User: Which surface does this minibinder cover on PurS, a phosphoribosylformylglycinamidine synthase subunit from Lactobacillaceae?

Target: MALAKVYVNYKKSILNPEAEAVHKALKRLGYGDIEDVKLGKYFELTIADGKSKAEIDKEINEICDKLLANYNMENYHYEIVETEAAQ

Starting binder: SEHEEEFRAMREELADPDIPPWSLREFADFAREYLGEYGPEFSPSFRREFERFVRRAEAAAAQ

Co-folded model of the target and the binder:
Amino acid sequence: MALAKVYVNYKKSILNPEAEAVHKALKRLGYGDIEDVKLGKYFELTIADGKSKAEIDKEINEICDKLLANYNMENYHYEIVETEAAQ
Amino acid sequence: SEHEEEFRAMREELADPDIPPWSLREFADFAREYLGEYGPEFSPSFRREFERFVRRAEAAAAQ
């Protein structure tokens, strides 16, 4: 089986109000040395055996483009980790 | 301004004919939160436009 670790973040120019709220809270709690907060989404996709690496890459990109990332406001990247079930 | 650039990106997102219905809810929530967090920085005219946009996004998400 394979595992895709997907990281979805706002594009560099996008202001994230939830992240700003967290950043302000950190300042109030005394962590003023924290210069910036970024907040994104993380997905782990467990993938059944039977597809090549290329097929998996295509599938993950399609899933991210269609569902996991907001095309206009977010970027994604992922890494694929093989879980050793057969070898 | 930064808010005007982000508002443009948000308008493009809402105008996307392929946006999934569940993503509309997340987007509407994002827009409402943005108004709450950054609204004090808006000029009166920009705030009126943005508030109208937020209501449109929420209506679209509600079907």

Reply: The site spans two target loops, Ser13 to Asn16 and Ala69 to Met73, along with neighboring helix and strand residues. Every structure and binding effect discussed here is computed rather than measured.

User: How would mutating the binder's Trp22 to Met change engagement?

Reply: It weakens predicted engagement, so the starting design stays. Neither version of this second-helix position yields a reliable pose, so contacts cannot explain why.

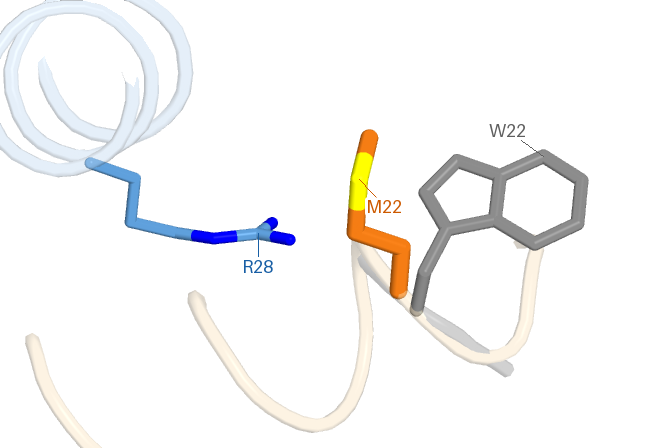
Trp22 to Met with target Arg28, the old binder overlaid on the new pose (old side chain gray, new orange, target residues blue). Here and below, any dashes link polar atoms that lie close in one sampled model; the text follows the consensus of the predictions, so the two can differ.

User: How is binding affected by Ser23 to Gln?

Reply: Very positively, by prediction. The previously uncertain binder now has a defined placement. From the second helix, Gln23 hydrogen-bonds to the backbone of target Leu67 and Ala69 and rests against target Asn70. Its longer amide side chain probably reaches groups that serine cannot. This becomes the best design so far, and each new design builds on the current best.

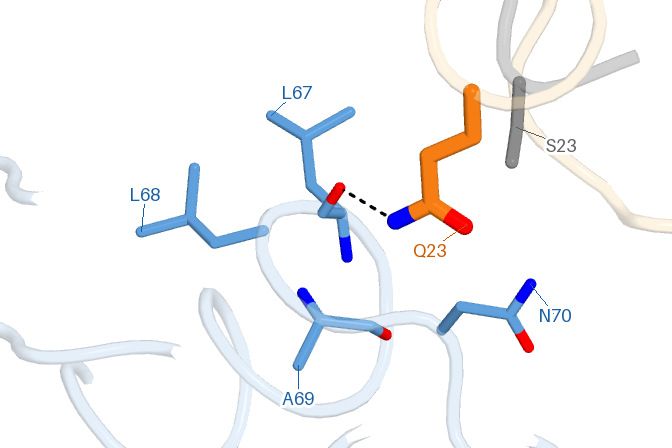
Ser23 to Gln, with target Leu67, Leu68, Ala69 and Asn70.

User: Should Met10 to Arg together with Asp16 to Asn be avoided?

Reply: Yes, predicted binding drops sharply. Beforehand, Met10 in the first helix lies against target Met73, and Asp16 in the loop grazes target Asn72. Afterward, the binder cannot be placed reliably. A charge may suit the nonpolar methionine contact poorly, but the two mutations are not separated here.

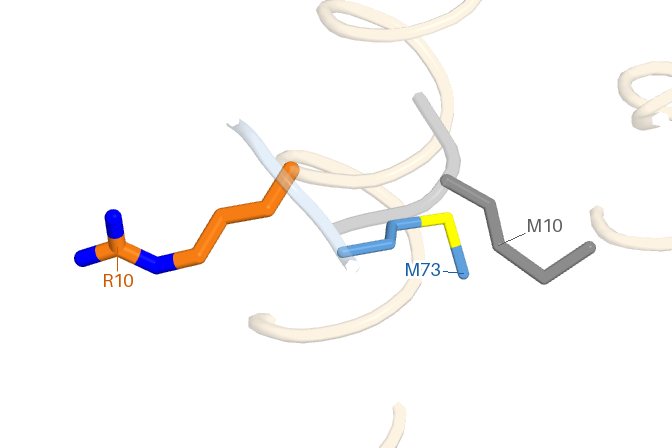
Met10 to Arg, overlaid on the earlier design's pose, with target Met73.

User: Up, down, or flat: binding after Tyr34 to Gln?

Reply: Far down, in the model. Tyr34 in the second helix covers target Leu15 and Pro17, whereas glutamine leaves the pose uncertain. That nonpolar patch seems to favor a broad ring over a flexible amide.

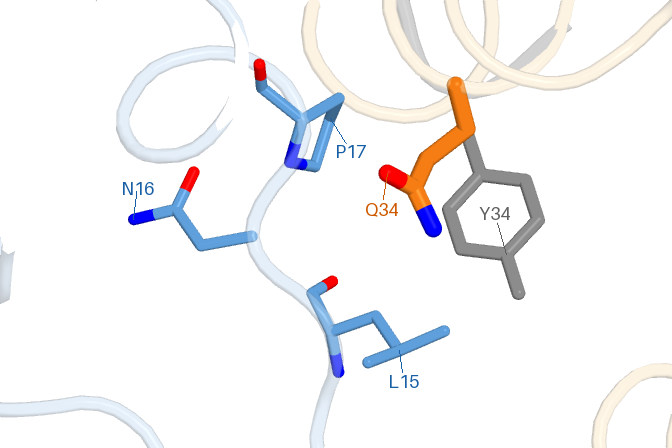
Tyr34 to Gln, overlaid on the earlier design's pose, with target Leu15, Asn16 and Pro17.

User: Can Asp16 to Gly be regarded as beneficial?

Reply: No, it is predicted to be highly detrimental. Aspartate only brushes target Asn72, yet with glycine no dependable pose remains. So faint a contact hardly explains the loss; glycine may make the binder's loop too flexible.

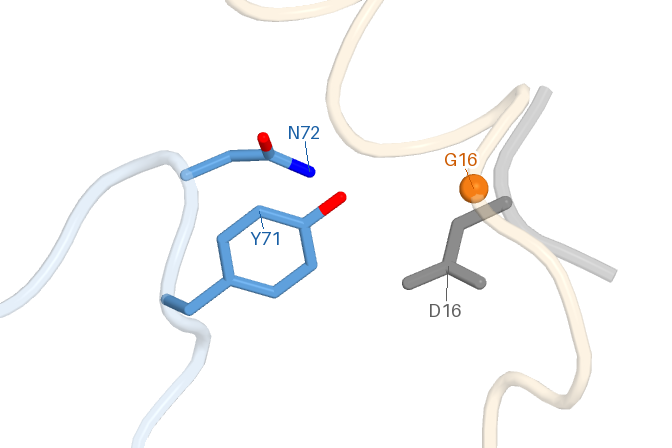
Asp16 to Gly, overlaid on the earlier design's pose, with target Tyr71 and Asn72.

User: Does the Glu6 to Leu design lose affinity?

Reply: Yes, much of its predicted affinity is lost. Glu6 in the first helix touches target Ile14 and Leu15 and hydrogen-bonds to the latter's backbone. Leucine keeps only the Ile14 contact, and binder Glu2 also loses touch with target Leu15. Despite its greasy side chains, this target loop apparently needs a polar partner for its backbone.

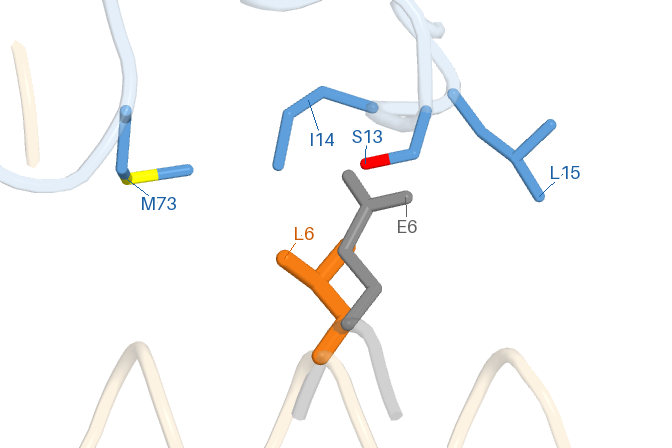
Glu6 to Leu, with target Ser13, Ile14, Leu15 and Met73.

User: How would Glu6 to Asn change engagement?

Reply: It strengthens modelled engagement. Asn6 still meets target Ile14 and now bonds to the backbone of both target Ser13 and Leu15. An amide can donate as well as accept hydrogen bonds, which likely outweighs a bond lost between binder Glu13 and target Asn70. Asn6 joins Gln23 in the best design so far.

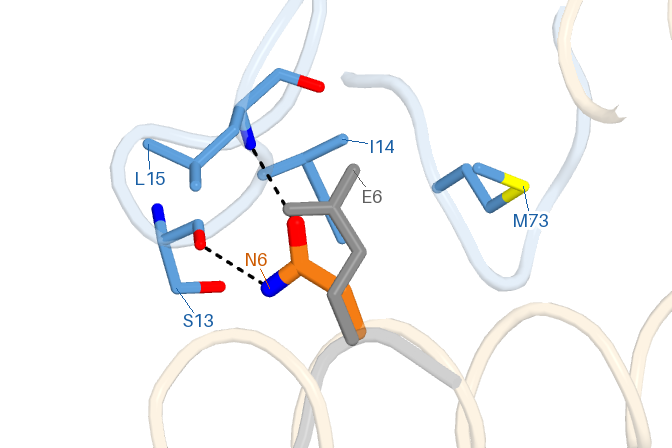
Glu6 to Asn, with target Ser13, Ile14, Leu15 and Met73.

User: How is binding affected by Asn6 to Val?

Reply: Very negatively, the prediction says. Valine touches target Ile14 but forms neither backbone bond, and binder Glu13 parts from target Met73. As with leucine, nonpolar contact seems a poor substitute for hydrogen bonding.

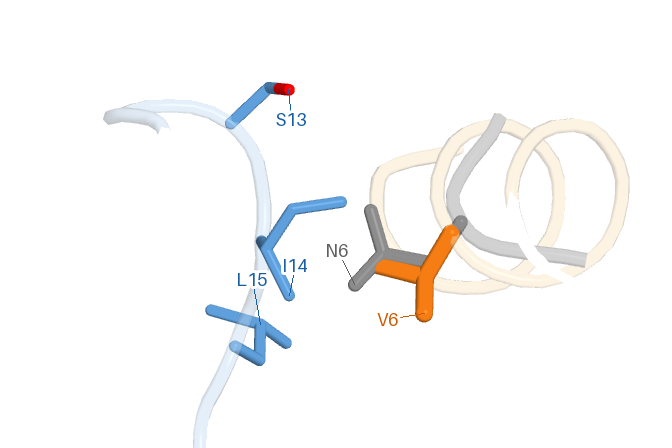
Asn6 to Val, with target Ser13, Ile14 and Leu15.

User: Should Trp22 to Leu be avoided?

Reply: Yes, computed binding drops. Tryptophan lies against target Lys41, Leu67 and Leu68, while leucine makes no lasting contact, presumably lacking the reach. A new contact between binder Gln23 and target Leu67 does not compensate.

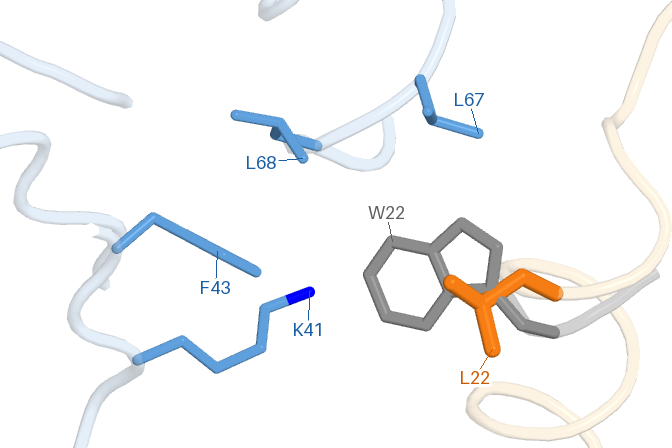
Trp22 to Leu, with target Lys41, Phe43, Leu67 and Leu68.

User: Up, down, or flat after Asn6 to His plus Glu12 to Thr?

Reply: Predicted binding goes steeply down. Histidine keeps both backbone bonds and adds packing against target Leu15, while position 12 in the first helix skims target Asn72 either way. Binder Glu13 regains its bond to target Asn70, but binder Met10 loses target Met73. These contacts do not clearly explain the drop, and neither mutation can be singled out.

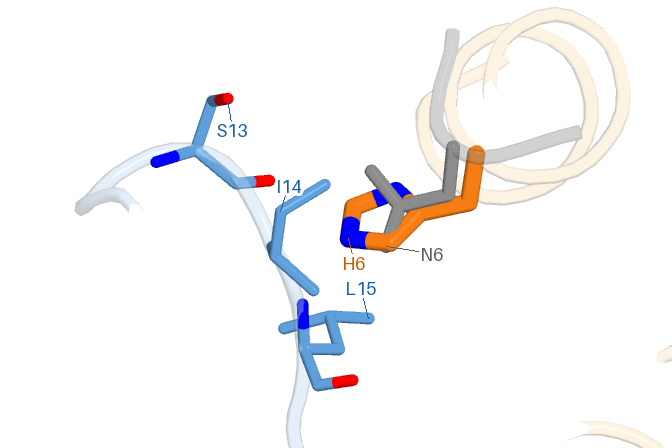
Asn6 to His, with target Ser13, Ile14 and Leu15.

User: Can Asp29 to Arg with Glu33 to Ala be regarded as beneficial?

Reply: Yes, the pair is predicted to be beneficial. Both lie in the second helix, where position 29 has no persistent target contact before or after. Ala33 keeps glutamate's contact with target Pro17 without placing a negative charge near target Glu18, and binder Glu13 recovers its bond to target Asn70. Reduced repulsion is plausible, though either mutation could contribute. Both enter the best design so far.

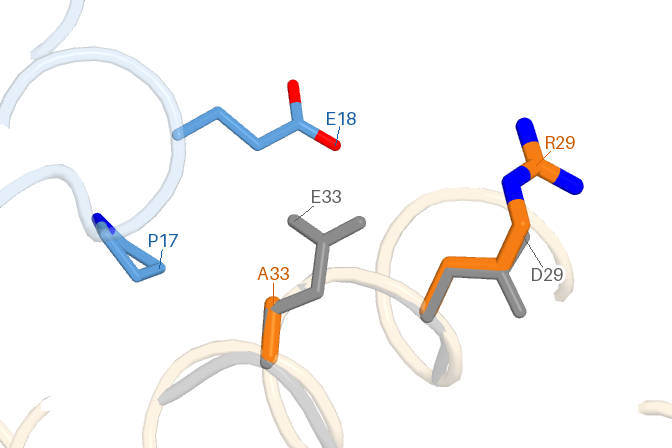
Glu33 to Ala and Asp29 to Arg, with target Pro17 and Glu18.

User: Does the Ala9 to Ser design lose affinity?

Reply: No, predicted affinity is roughly preserved. Either residue at this first-helix position only grazes target Ile14, Asn72 and Met73, so the hydroxyl seems to add nothing. Alanine stays.

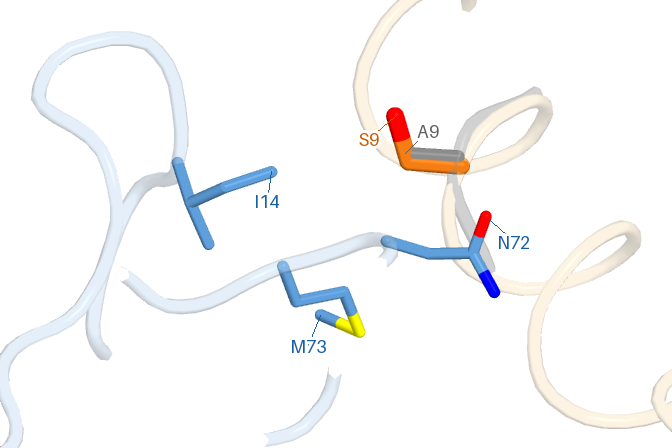
Ala9 to Ser, with target Ile14, Asn72 and Met73.

User: How would Ala9 to Met change engagement?

Reply: It leaves expected engagement about the same. Methionine replaces alanine's faint contacts with firmer packing against target Ile14, apparently too little to matter, and is not kept.

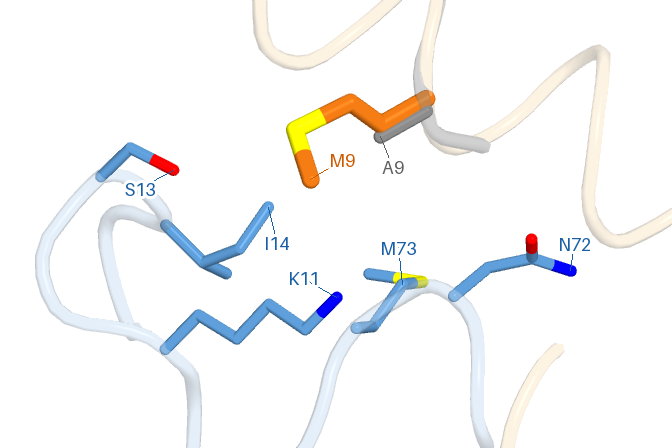
Ala9 to Met, with target Lys11, Ser13, Ile14, Asn72 and Met73.

User: How is binding affected by Glu12 to Ile?

Reply: Hardly at all, in the model. Isoleucine settles against target Asn72, which glutamate only brushes. The position is probably peripheral, and Glu12 remains.

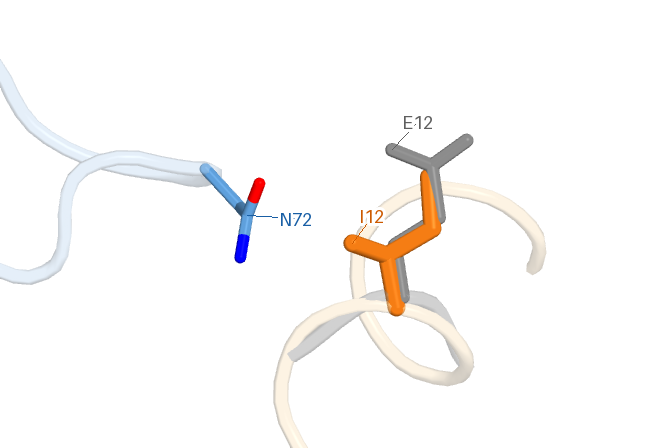
Glu12 to Ile, with target Asn72.

User: Should Ala9 to Gly with Trp22 to Glu be avoided?

Reply: Yes, predicted binding falls a long way. Tryptophan's packing against target Leu67 and Leu68, and its bond to that Leu67's backbone, dwindle to a glancing touch. Gly9 loses alanine's light contacts, and binder Met10 leaves target Met73. Charge beside leucines and a helix loosened by glycine could both be responsible.

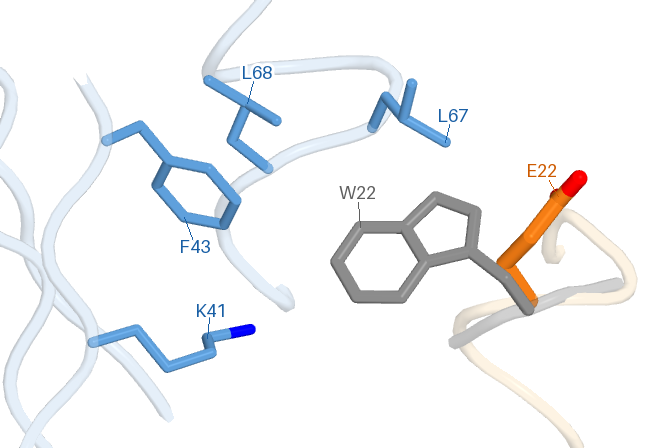
Trp22 to Glu, with target Lys41, Phe43, Leu67 and Leu68.

User: Up, down, or flat: binding after Glu37 to Tyr?

Reply: Down, by prediction. Glu37 in the second helix touches target Pro17 and Glu20 and forms a salt bridge with target Lys24. Tyrosine removes the like-charge pairing with Glu20, adds packing against target Ala21 and Lys24, and hydrogen-bonds to that lysine. Binder Phe30 also gains contact with target Asn16. The salt bridge seems worth more than all these gains.

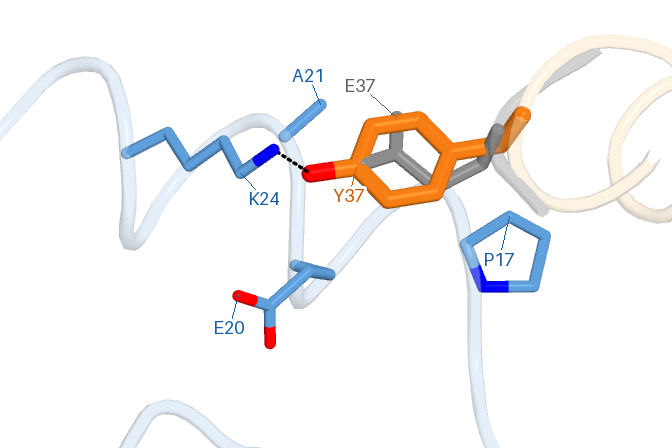
Glu37 to Tyr, with target Pro17, Glu20, Ala21 and Lys24.

User: Can Glu13 to Tyr with Asp16 to Asn be considered beneficial?

Reply: No, the computed effect is negligible, and neither is kept. In the first helix, Glu13 bonds to target Asn70 and Asn72 and touches target Met73; tyrosine instead lies along target Asn70, Tyr71 and Asn72. Asn16 preserves the bond and packing that Asp16 now makes with target Tyr71, and binder Gln23 adds a bond to the backbone of target Leu68. Gains and losses may cancel.

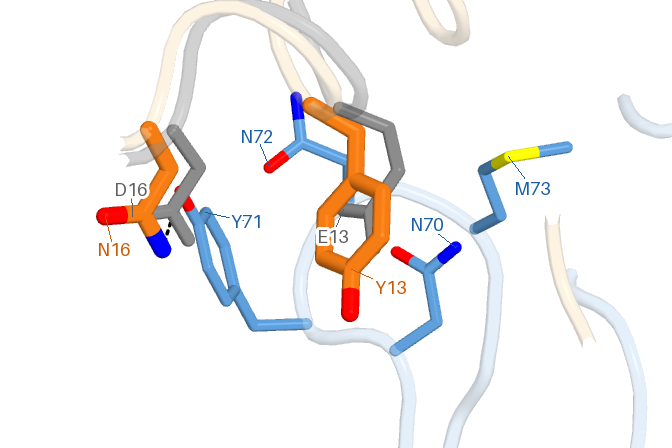
Glu13 to Tyr and Asp16 to Asn, with target Asn70, Tyr71, Asn72 and Met73.

User: Does the Asn6 to Asp design lose affinity?

Reply: Yes, predicted affinity falls. Aspartate retains the contact with target Ile14 and the backbone bond to target Leu15, but loses the bond to target Ser13. Since the shapes are nearly identical, asparagine's hydrogen-bond donor probably matters.

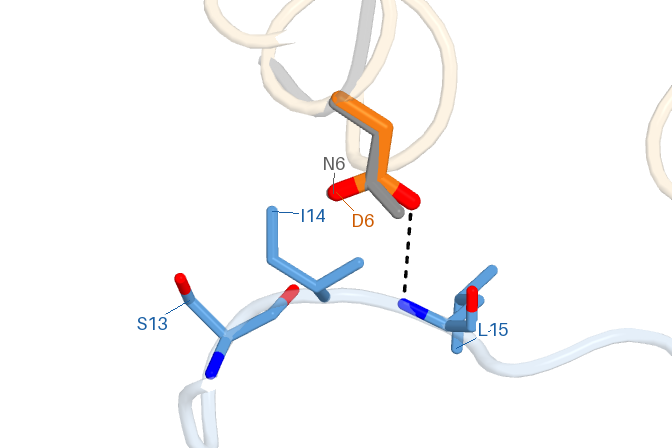
Asn6 to Asp, with target Ser13, Ile14 and Leu15.

User: How would Asp16 to Val change engagement?

Reply: It leaves modelled engagement essentially unchanged, so Asp16 stays. Valine gives up the bond and packing with target Tyr71 and merely skims target Asn72, suggesting that those contacts are dispensable in this design.

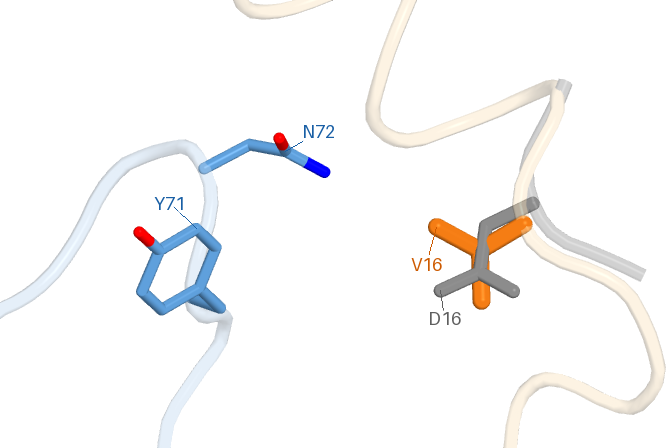
Asp16 to Val, with target Tyr71 and Asn72.

User: Which design is best overall?

Reply: The one combining Glu6 to Asn, Ser23 to Gln, Asp29 to Arg and Glu33 to Ala. It is predicted to bind far better than the start, with a confidently modelled interface.

Its sequence: SEHEENFRAMREELADPDIPPWQLREFARFARAYLGEYGPEFSPSFRREFERFVRRAEAAAAQ

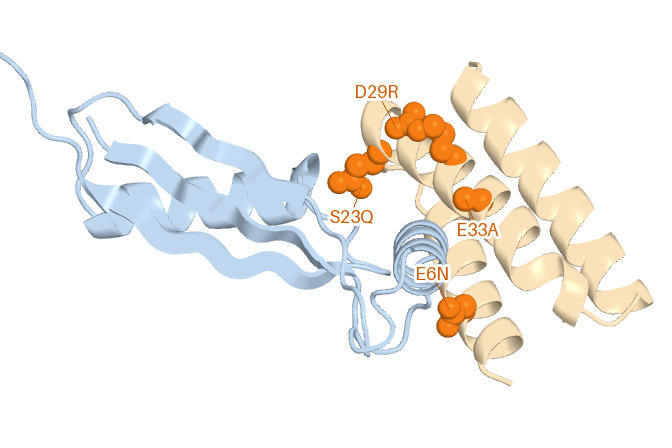
The final complex, target pale blue and binder pale orange, with side chains that differ from the start as orange spheres.

User: What does this target want from a binder?

Reply: The predictions favor amides that hydrogen-bond to its backbone: binder Asn6 to target Ser13 and Leu15, and binder Gln23 to target Leu67 and Ala69. They also favor large aromatics on its nonpolar patches, with Trp22 over target Leu67 and Leu68 and Tyr34 over target Leu15 and Pro17. An acid at binder position 37 suits target Lys24. Arg29 and Ala33 are favored as a pair, and Met10 against target Met73 looks worth keeping, though it never changes alone.

Binder positions 9, 12 and 16 tolerate some substitutions without predicted gain. The predictions argue against nonpolar or acidic residues at 6, smaller side chains at 22, glutamine at 34, tyrosine at 37 and glycine at 16.